The target is the intracellular proteinase inhibitor from Persicirhabdus sediminis, or possibly one domain of it.

Target sequence: MLWIFRGIFWGGVEFVDHQESISSELTSQRENDGKQVFIYQINNQTKYKWEDLVYTLKVYDDKDELLDVYNGKEYSWAVQPNSTGLISIKPSDLAVGARYEFEITDLRTSLY

Starting minibinder sequence: DEEFLEAFDPAVVRALLELSDDNFFNFLRQNYLDEGFYQRLRARFDREGLTVREVIEIIRERLAQ

In silico complex, binder last:
Amino acid sequence: MLWIFRGIFWGGVEFVDHQESISSELTSQRENDGKQVFIYQINNQTKYKWEDLVYTLKVYDDKDELLDVYNGKEYSWAVQPNSTGLISIKPSDLAVGARYEFEITDLRTSLY
Amino acid sequence: DEEFLEAFDPAVVRALLELSDDNFFNFLRQNYLDEGFYQRLRARFDREGLTVREVIEIIRERLAQ
């Protein structure tokens, strides 16, 4: 039986190890005079509180070609264990397209 | 953002009403102009036992002025 010390050195909780238990869904999208607001639900099916949301929002035209990419960071955003949170995204100059892909790229656990 | 709150559609309101208190106030903090107002509203919520719906109405009334 092989015994490994990896767990001892890696006391932290990493998003990449839990990303399949964290999902997102568009709740609302509005456009007014070129300004866009997106509201996403983020479902946290883990026992951890997550903070410091890092994400991308990609925009595609009606031919599925990439028009734009918005990279966002919300360092005061958080979601409680085993619950759903909301995030409001207001990109200043994002192209208006036909299809949007929101992806969480990183989160950090709250130590307290 | 005050403009954001005035533009709440039914889907967003419905989602807000289903959040835990902590997640609801986290969302408000992200979208509010003033940290001081957020802290006072949160304290009032806890002290007076307000509902999330009552908080939404307080915000709407303030924005209508």

All structures and changes in binding described here were predicted by computation, and none was checked by experiment.

The first mutant of the binder, Ala7→Gly/Asn26→Gln, was predicted to impair binding. Asn26, in helix 3, had hydrogen-bonded to the backbone of the target's Ser76 and Ala78 and packed against Trp77 and Ala78. The longer glutamine kept only the Trp77 contact, and the binder's Phe27 and Gln30 lost some packing too. A poorer fit against this target loop may have been responsible, although glycine could also have loosened helix 1, where position 7 made no lasting contact. The starting design remained the parent, the best design so far and the basis for further edits.

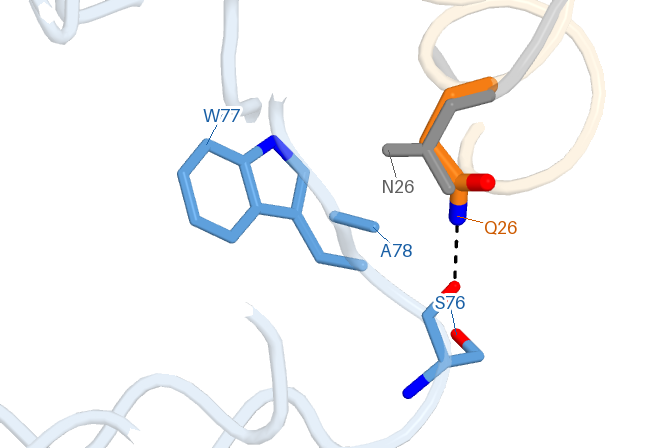
Asn26→Gln beside target Ser76, Trp77 and Ala78, with the old side chain in gray, the new one in orange and target residues in blue. Only one of the repeated predictions is pictured each time, with dashes for its possible hydrogen bonds; the text follows the consensus of the predictions, so the two can differ.

Ala7→Trp/Ala15→His/Leu16→Arg/Asn31→Glu was predicted to impair binding severely. In the parent, Ala15 and Leu16 of helix 2 lay against the target's Leu86, and Asn31 hydrogen-bonded to the target's Ser88. The mutant could not be placed reliably on the target. Polar or charged groups against a leucine would be a plausible cause, but the effects of the four edits could not be separated.

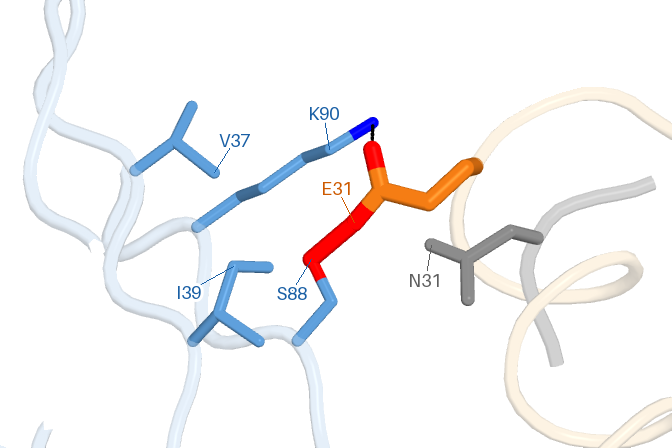
Asn31→Glu with target Val37, Ile39, Ser88 and Lys90.

With Asn23→His/Asn26→Phe, predicted binding fell sharply. Asn23, in helix 3, had hydrogen-bonded to the target's Ser83 and the backbone of Gln80 and Thr84, while packing on Val79, Gln80 and Gly85. A small amide can both donate and accept hydrogen bonds in a tight space. Rings at both positions probably could not reproduce that fit, and no dependable pose emerged.

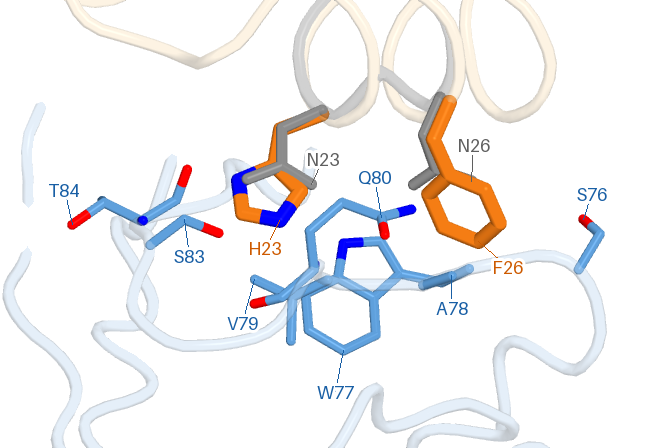
Asn23→His/Asn26→Phe laid onto the parent's pose, with target Ser76 to Gln80, Ser83 and Thr84.

A large predicted loss of binding followed Leu16→Phe/Asp22→His/Asn23→Gln/Phe27→Asn, which left the binding mode uncertain. Every edit altered a contact, including Asp22's with the target's Gln80. Phe27 had covered the target's Ile39, Leu86 and Ser88, a largely hydrophobic strand surface that a small polar asparagine would be expected to suit poorly. Lengthening Asn23 may also have misplaced its hydrogen bonds.

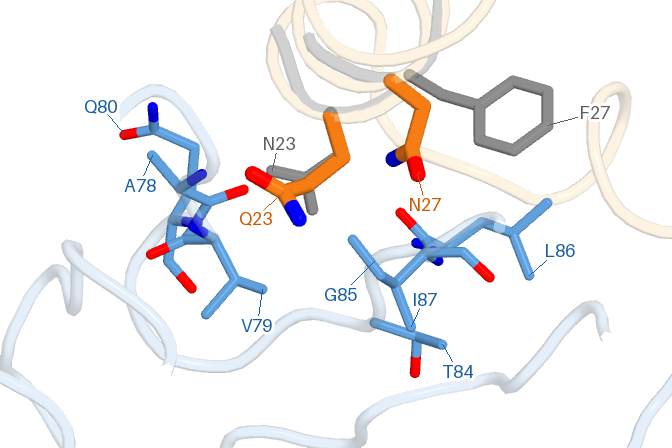
Asn23→Gln/Phe27→Asn laid onto the parent's pose, with target Ala78 to Gln80 and Thr84 to Ile87.

Asp9→Asn/Phe27→Leu was also predicted to impair binding greatly. Asp9, in the loop before helix 2, had formed a salt bridge with the target's Arg30 and a hydrogen bond with Ser28. Asparagine removed the charge, while leucine at 27 remained hydrophobic but offered less surface than a ring. Without a trustworthy pose, either could have been responsible.

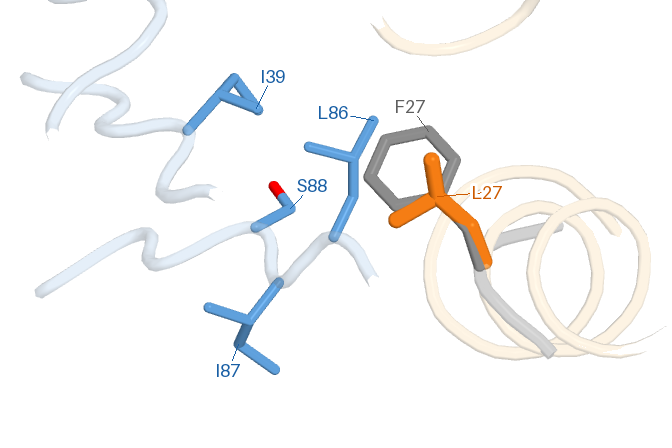
Phe27→Leu laid onto the parent's pose, with target Ile39, Leu86, Ile87 and Ser88.

For Phe4→Ile/Ser20→Leu, the prediction was much weaker binding and no well-defined complex. Phe4, in helix 1, had made no lasting contact, and Ser20, in a loop, only grazed the target's Gln80. The contacts did not explain this result, though a disturbance of the binder's own fold was possible.

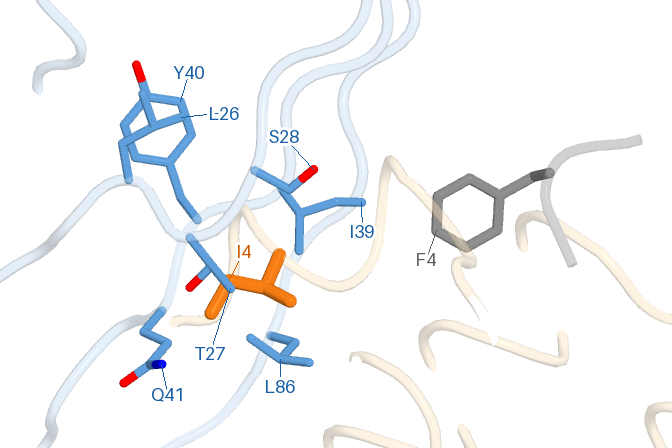
Phe4→Ile laid onto the parent's pose, with target Leu26 to Ser28, Ile39 to Gln41 and Leu86.

Asp1→Tyr/Phe4→Trp/Asp9→Asn/Asp22→Gln was predicted to impair binding. Positions 1 and 4 stayed clear of the target, and Gln22 added a hydrogen bond to the target's Gln80. Asn9 kept the bond to the target's Ser28 but lost both the salt bridge and the packing with Arg30, the likeliest cost. Because this mutant held a pose despite Asp9→Asn, Phe27→Leu had probably contributed to the larger effect seen earlier.

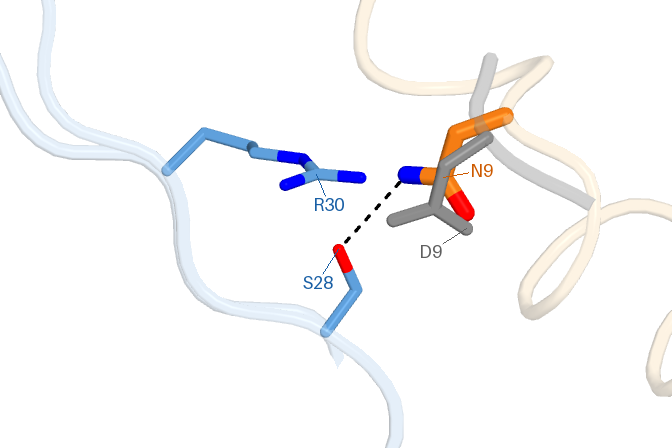
Asp9→Asn with target Ser28 and Arg30.

Phe25→Trp/Gln30→His was predicted to improve binding and became the parent. The binder's Gln30, in helix 3, had hydrogen-bonded to the target's Ser76 and packed on Trp77. Histidine kept the Trp77 contact, packed on Glu74, and hydrogen-bonded to Glu74 and the backbone of Tyr75. Its compact ring, able both to pack and to hydrogen-bond, seemed well suited to this mixed surface. Elsewhere, the binder's Glu6 reached the target's Arg30, and Asn31 shifted its bond to the backbone of the target's Ser88. Trp25 made no lasting contact but may have helped indirectly.

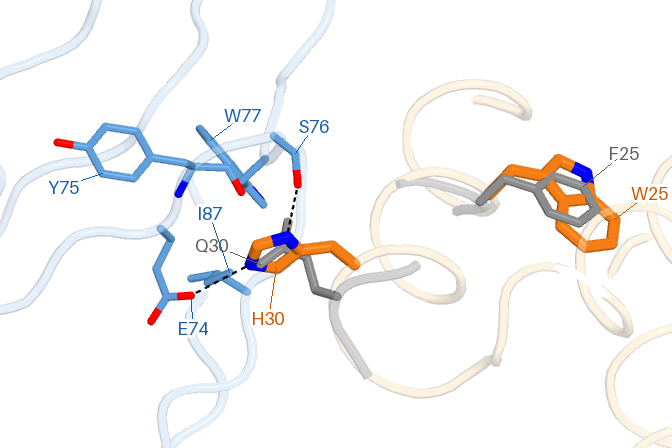
Gln30→His/Phe25→Trp with target Glu74 to Trp77 and Ile87.

Predicted binding declined with Glu2→Trp/Glu6→Asp/Leu19→Ala/Asn23→Asp. Helix 1 actually gained contacts: Trp2 packed on the target's Lys35, Gln36 and Val37, and Asp6 formed a salt bridge with Arg30 and met Val37 and Ile39. However, Leu19 had covered the target's Thr84, Gly85 and Leu86, whereas alanine merely brushed Thr84. Asp23 lost the hydrogen bond to the Thr84 backbone, perhaps because a carboxylate cannot donate one. These central losses apparently outweighed the gains.

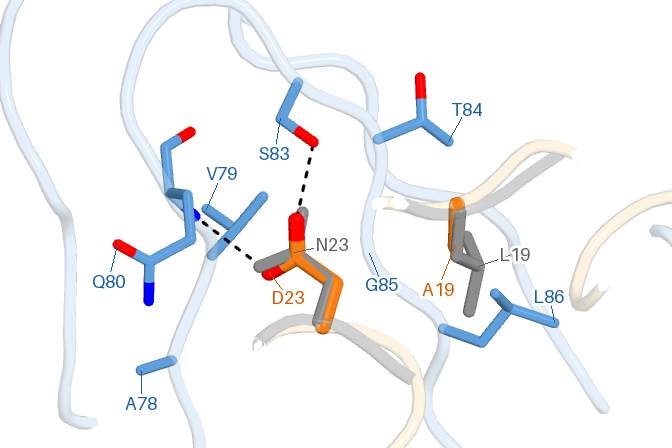
Asn23→Asp/Leu19→Ala with target Ala78 to Gln80 and Ser83 to Leu86.

Glu2→Met/Phe27→Tyr was predicted to impair binding severely, and no reliable pose was found. Glu2 had made no lasting contact, whereas Phe27 rested on the target's Leu86, Ile87 and Ser88. Tyrosine's hydroxyl may have lacked room or a partner there. With the asparagine and leucine mutants, this suggested a close requirement for phenylalanine, although position 27 was never edited alone.

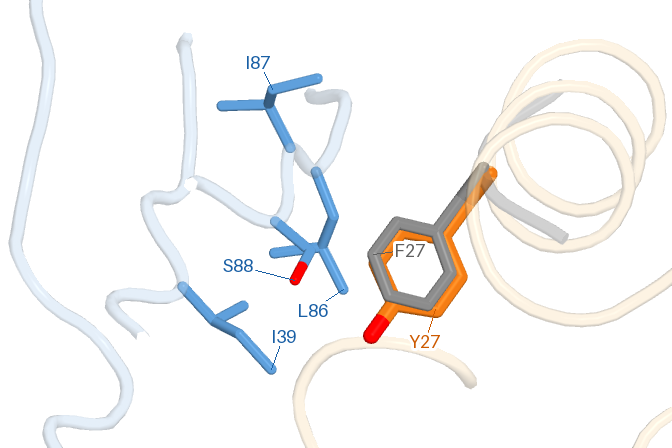
Phe27→Tyr laid onto the parent's pose, with target Ile39, Leu86, Ile87 and Ser88.

Glu2→Trp/Glu6→Asp/Ala15→Tyr/Asn31→Phe brought a steep drop in predicted binding and an unresolved pose. The first two edits had already appeared in a mutant that docked, which pointed to the other pair. Ala15 had sat against the target's Gln41 and Leu86, and Asn31 against Ser88. Large rings at either site may have held the two surfaces apart.

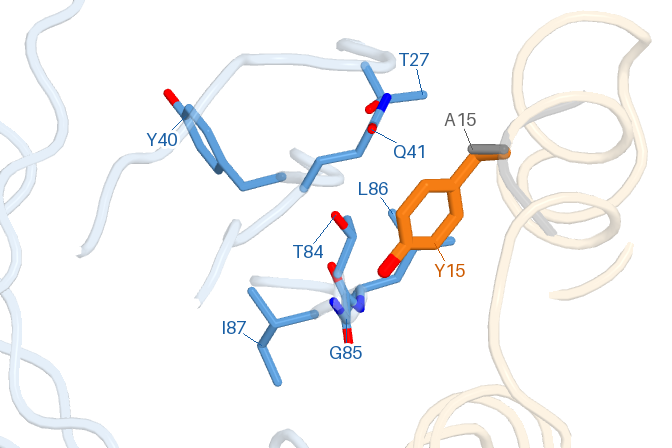
Ala15→Tyr laid onto the parent's pose, with target Thr27, Tyr40, Gln41 and Thr84 to Ile87.

The mutant Glu3→Trp/Glu6→Trp/Asp22→Pro/Tyr32→Phe was predicted to bind far more weakly. It removed Glu3's salt bridge with the target's Lys90 and the hydroxyl group of Tyr32, a residue that had hydrogen-bonded to the target's Ser88. It also put bulk into helix 1 and a proline, which restricts the backbone, into helix 3. With no credible pose, the cause remained open.

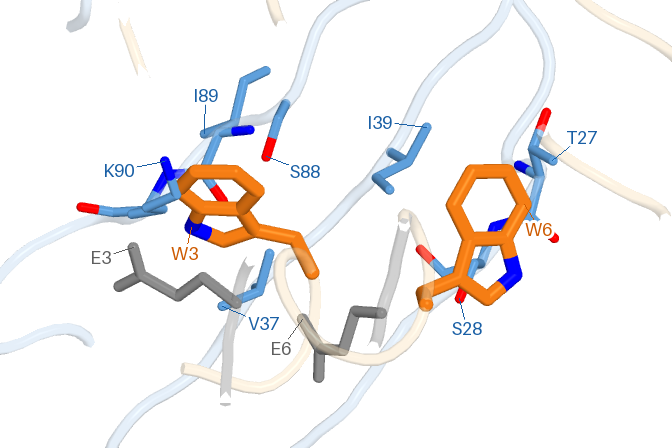
Glu6→Trp/Glu3→Trp laid onto the parent's pose, with target Thr27, Ser28, Val37, Ile39 and Ser88 to Lys90.

Glu2→Arg/Asn26→Asp was predicted to impair binding. Position 2 had no lasting contact before or after. Asp26 lost the hydrogen bonds to the backbone of the target's Ser76 and Ala78 and only skimmed Ala78 and Gln80. A charged group is costly to strip of water and cannot donate to backbone carbonyls, so it probably offered neither good packing nor good bonding here.

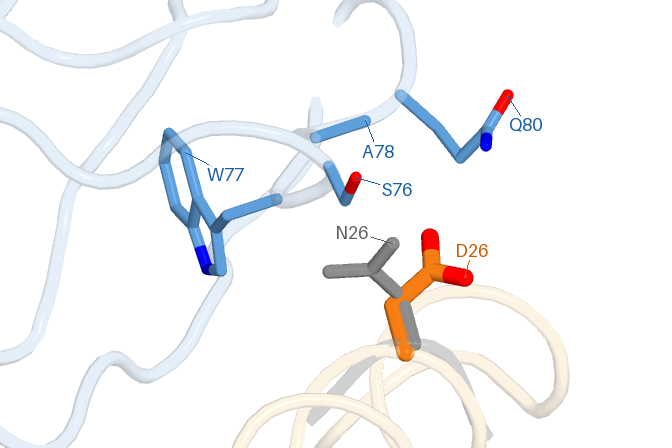
Asn26→Asp with target Ser76, Trp77, Ala78 and Gln80.

Predicted binding improved with Glu3→Ile/Asn26→Val/Asn31→Val/Tyr32→Lys, and all four edits were carried forward. Ile3 traded its salt bridge for packing on the target's Val37 and Lys90. Val26 gave up the backbone hydrogen bonds but, unlike glutamine and aspartate, stayed packed on both Trp77 and Ala78 of the target. Val31 scarcely met the target's Ser88 and Lys90, and Lys32 made no lasting contact. The binder's His30 took over the packing and backbone hydrogen bond at Ser88, releasing its bond to Glu74. Nonpolar packing may have repaid the lost polar contacts, but no single edit could be credited.

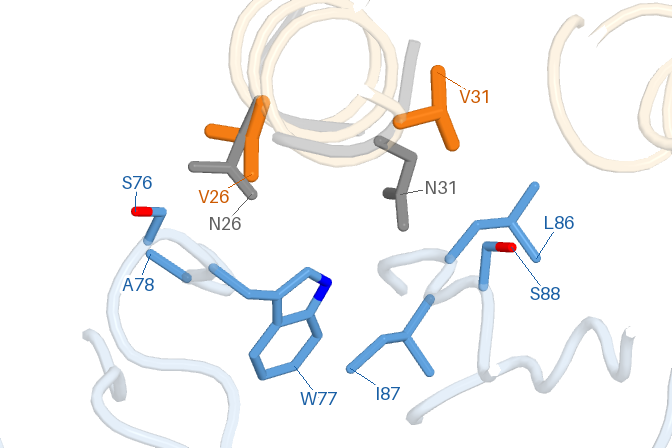
Asn26→Val/Asn31→Val with target Ser76 to Ala78 and Leu86 to Ser88.

Val26→Leu/Gln39→Glu was predicted to improve binding and replaced the parent. Leucine kept the contact with the target's Ala78 and exchanged Trp77 for Gln80. The binder's Ala15 and Asn23 lost their packing on the target's Gln41 and Val79, respectively. Position 39, in the binder's helix 4, stayed off the target, making leucine the likelier contributor. Its longer reach and its comfort in a helix may both have helped.

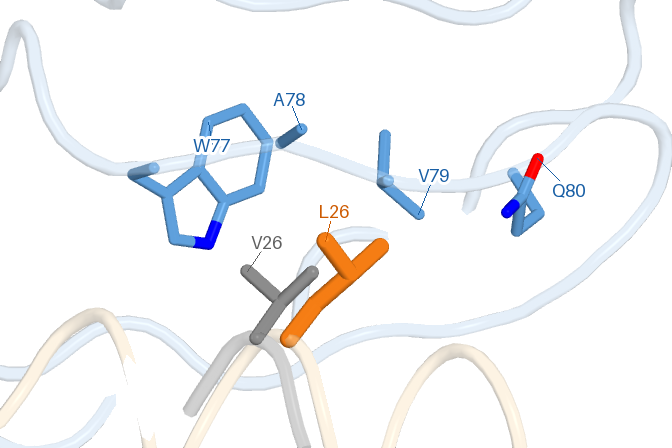
Val26→Leu with target Trp77, Ala78, Val79 and Gln80.

Glu2→Arg/Pro10→Leu was predicted to impair binding greatly, leaving no convincing pose. In this parent, Glu2 formed a salt bridge with the target's Lys90, so arginine would have turned attraction into repulsion. The same edit had been compatible with a pose earlier, when Glu2 had no partner. Pro10 made no lasting contact, but it may have shaped the start of helix 2 beside Asp9.

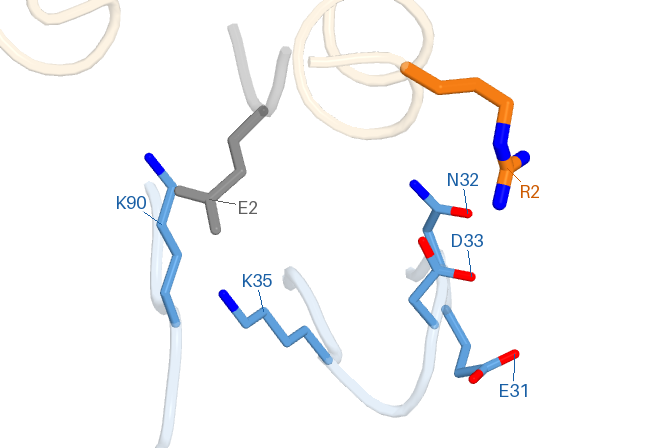
Glu2→Arg laid onto the parent's pose, with target Glu31, Asn32, Asp33, Lys35 and Lys90.

For Ala15→Phe/His30→Tyr, the predicted loss of binding was large. The binder adopted a different pose, in which neither new ring held on to the target. Ala15 had packed on the target's Leu86, and His30 had fitted among Glu74, Trp77, Ile87 and Ser88. Either larger side chain may have overfilled its site, in keeping with the earlier histidine and tyrosine mutants at position 15.

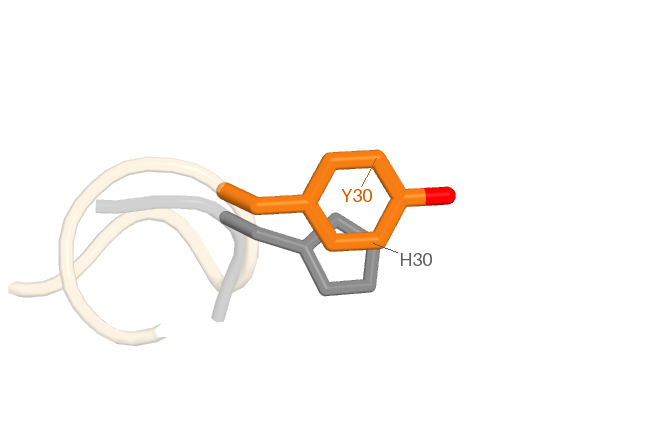
His30→Tyr with the parent laid onto the mutant's pose and no target residue within drawing range.

Asp22→Ala/Asn23→Tyr was predicted to impair binding severely and gave no reliable complex. Asp22 had packed on the target's Gln80, and Asn23 had bonded to Ser83 and the backbone of Gln80 and Thr84. Tyrosine was probably too large for that niche. Every mutant that replaced Asn23 had now been predicted to bind less well, though each carried other edits too.

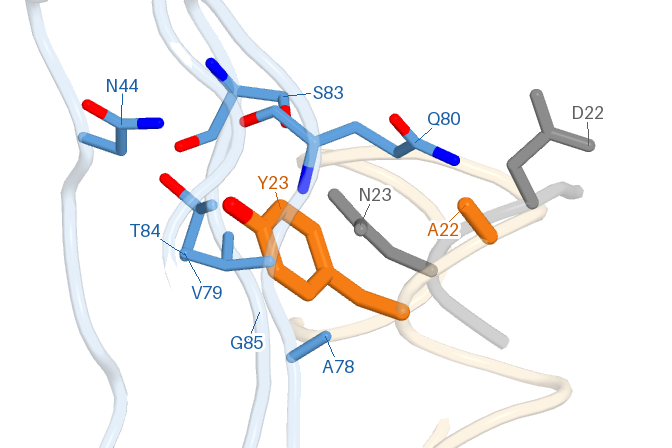
Asn23→Tyr/Asp22→Ala laid onto the parent's pose, with target Asn44, Ala78 to Gln80 and Ser83 to Gly85.

The best design overall was therefore the parent carrying Glu3→Ile/Phe25→Trp/Asn26→Leu/Gln30→His/Asn31→Val/Tyr32→Lys/Gln39→Glu. It was predicted to bind far better than the starting design, with a confidently modelled interface.

Final sequence: DEIFLEAFDPAVVRALLELSDDNFWLFLRHVKLDEGFYERLRARFDREGLTVREVIEIIRERLAQ

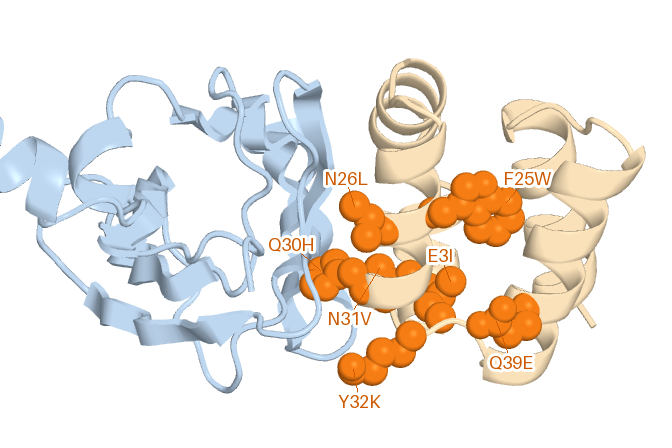
The final complex, with the target in pale blue, the binder in pale orange and side chains that differ from the start as orange spheres.

For this target, the predictions favored a close hydrophobic cover over the strand surface around Leu86 and Ile39. The binder supplied it with Val12, a small Ala15, Leu16, Leu19 and Phe27. Along helix 3, they favored a small amide, Asn23, to bond with the target's Ser83 and nearby backbone, an aliphatic side chain at 26 to pack on the target's Ala78, and a compact polar ring, His30, between the target's Trp77 and Ser88. Asp22 added packing on the target's Gln80. At the edges, acidic binder residues were favored, with Asp9 facing the target's Arg30 and Glu2 facing Lys90, while the binder's Glu6 packed on the target's Ile39 and bonded to Ser88.

The predictions argued against bulk at binder position 15, replacing Asn23 or Phe27, shortening Leu19, placing aspartate or glutamine at 26, enlarging His30, and removing the charges that paired with the target's basic residues. Since edits always came in groups, these preferences were inferences, best supported where several mutants agreed. Extra contacts or hydrogen bonds did not by themselves improve predicted binding, and the favored designs were those that kept the central fit intact.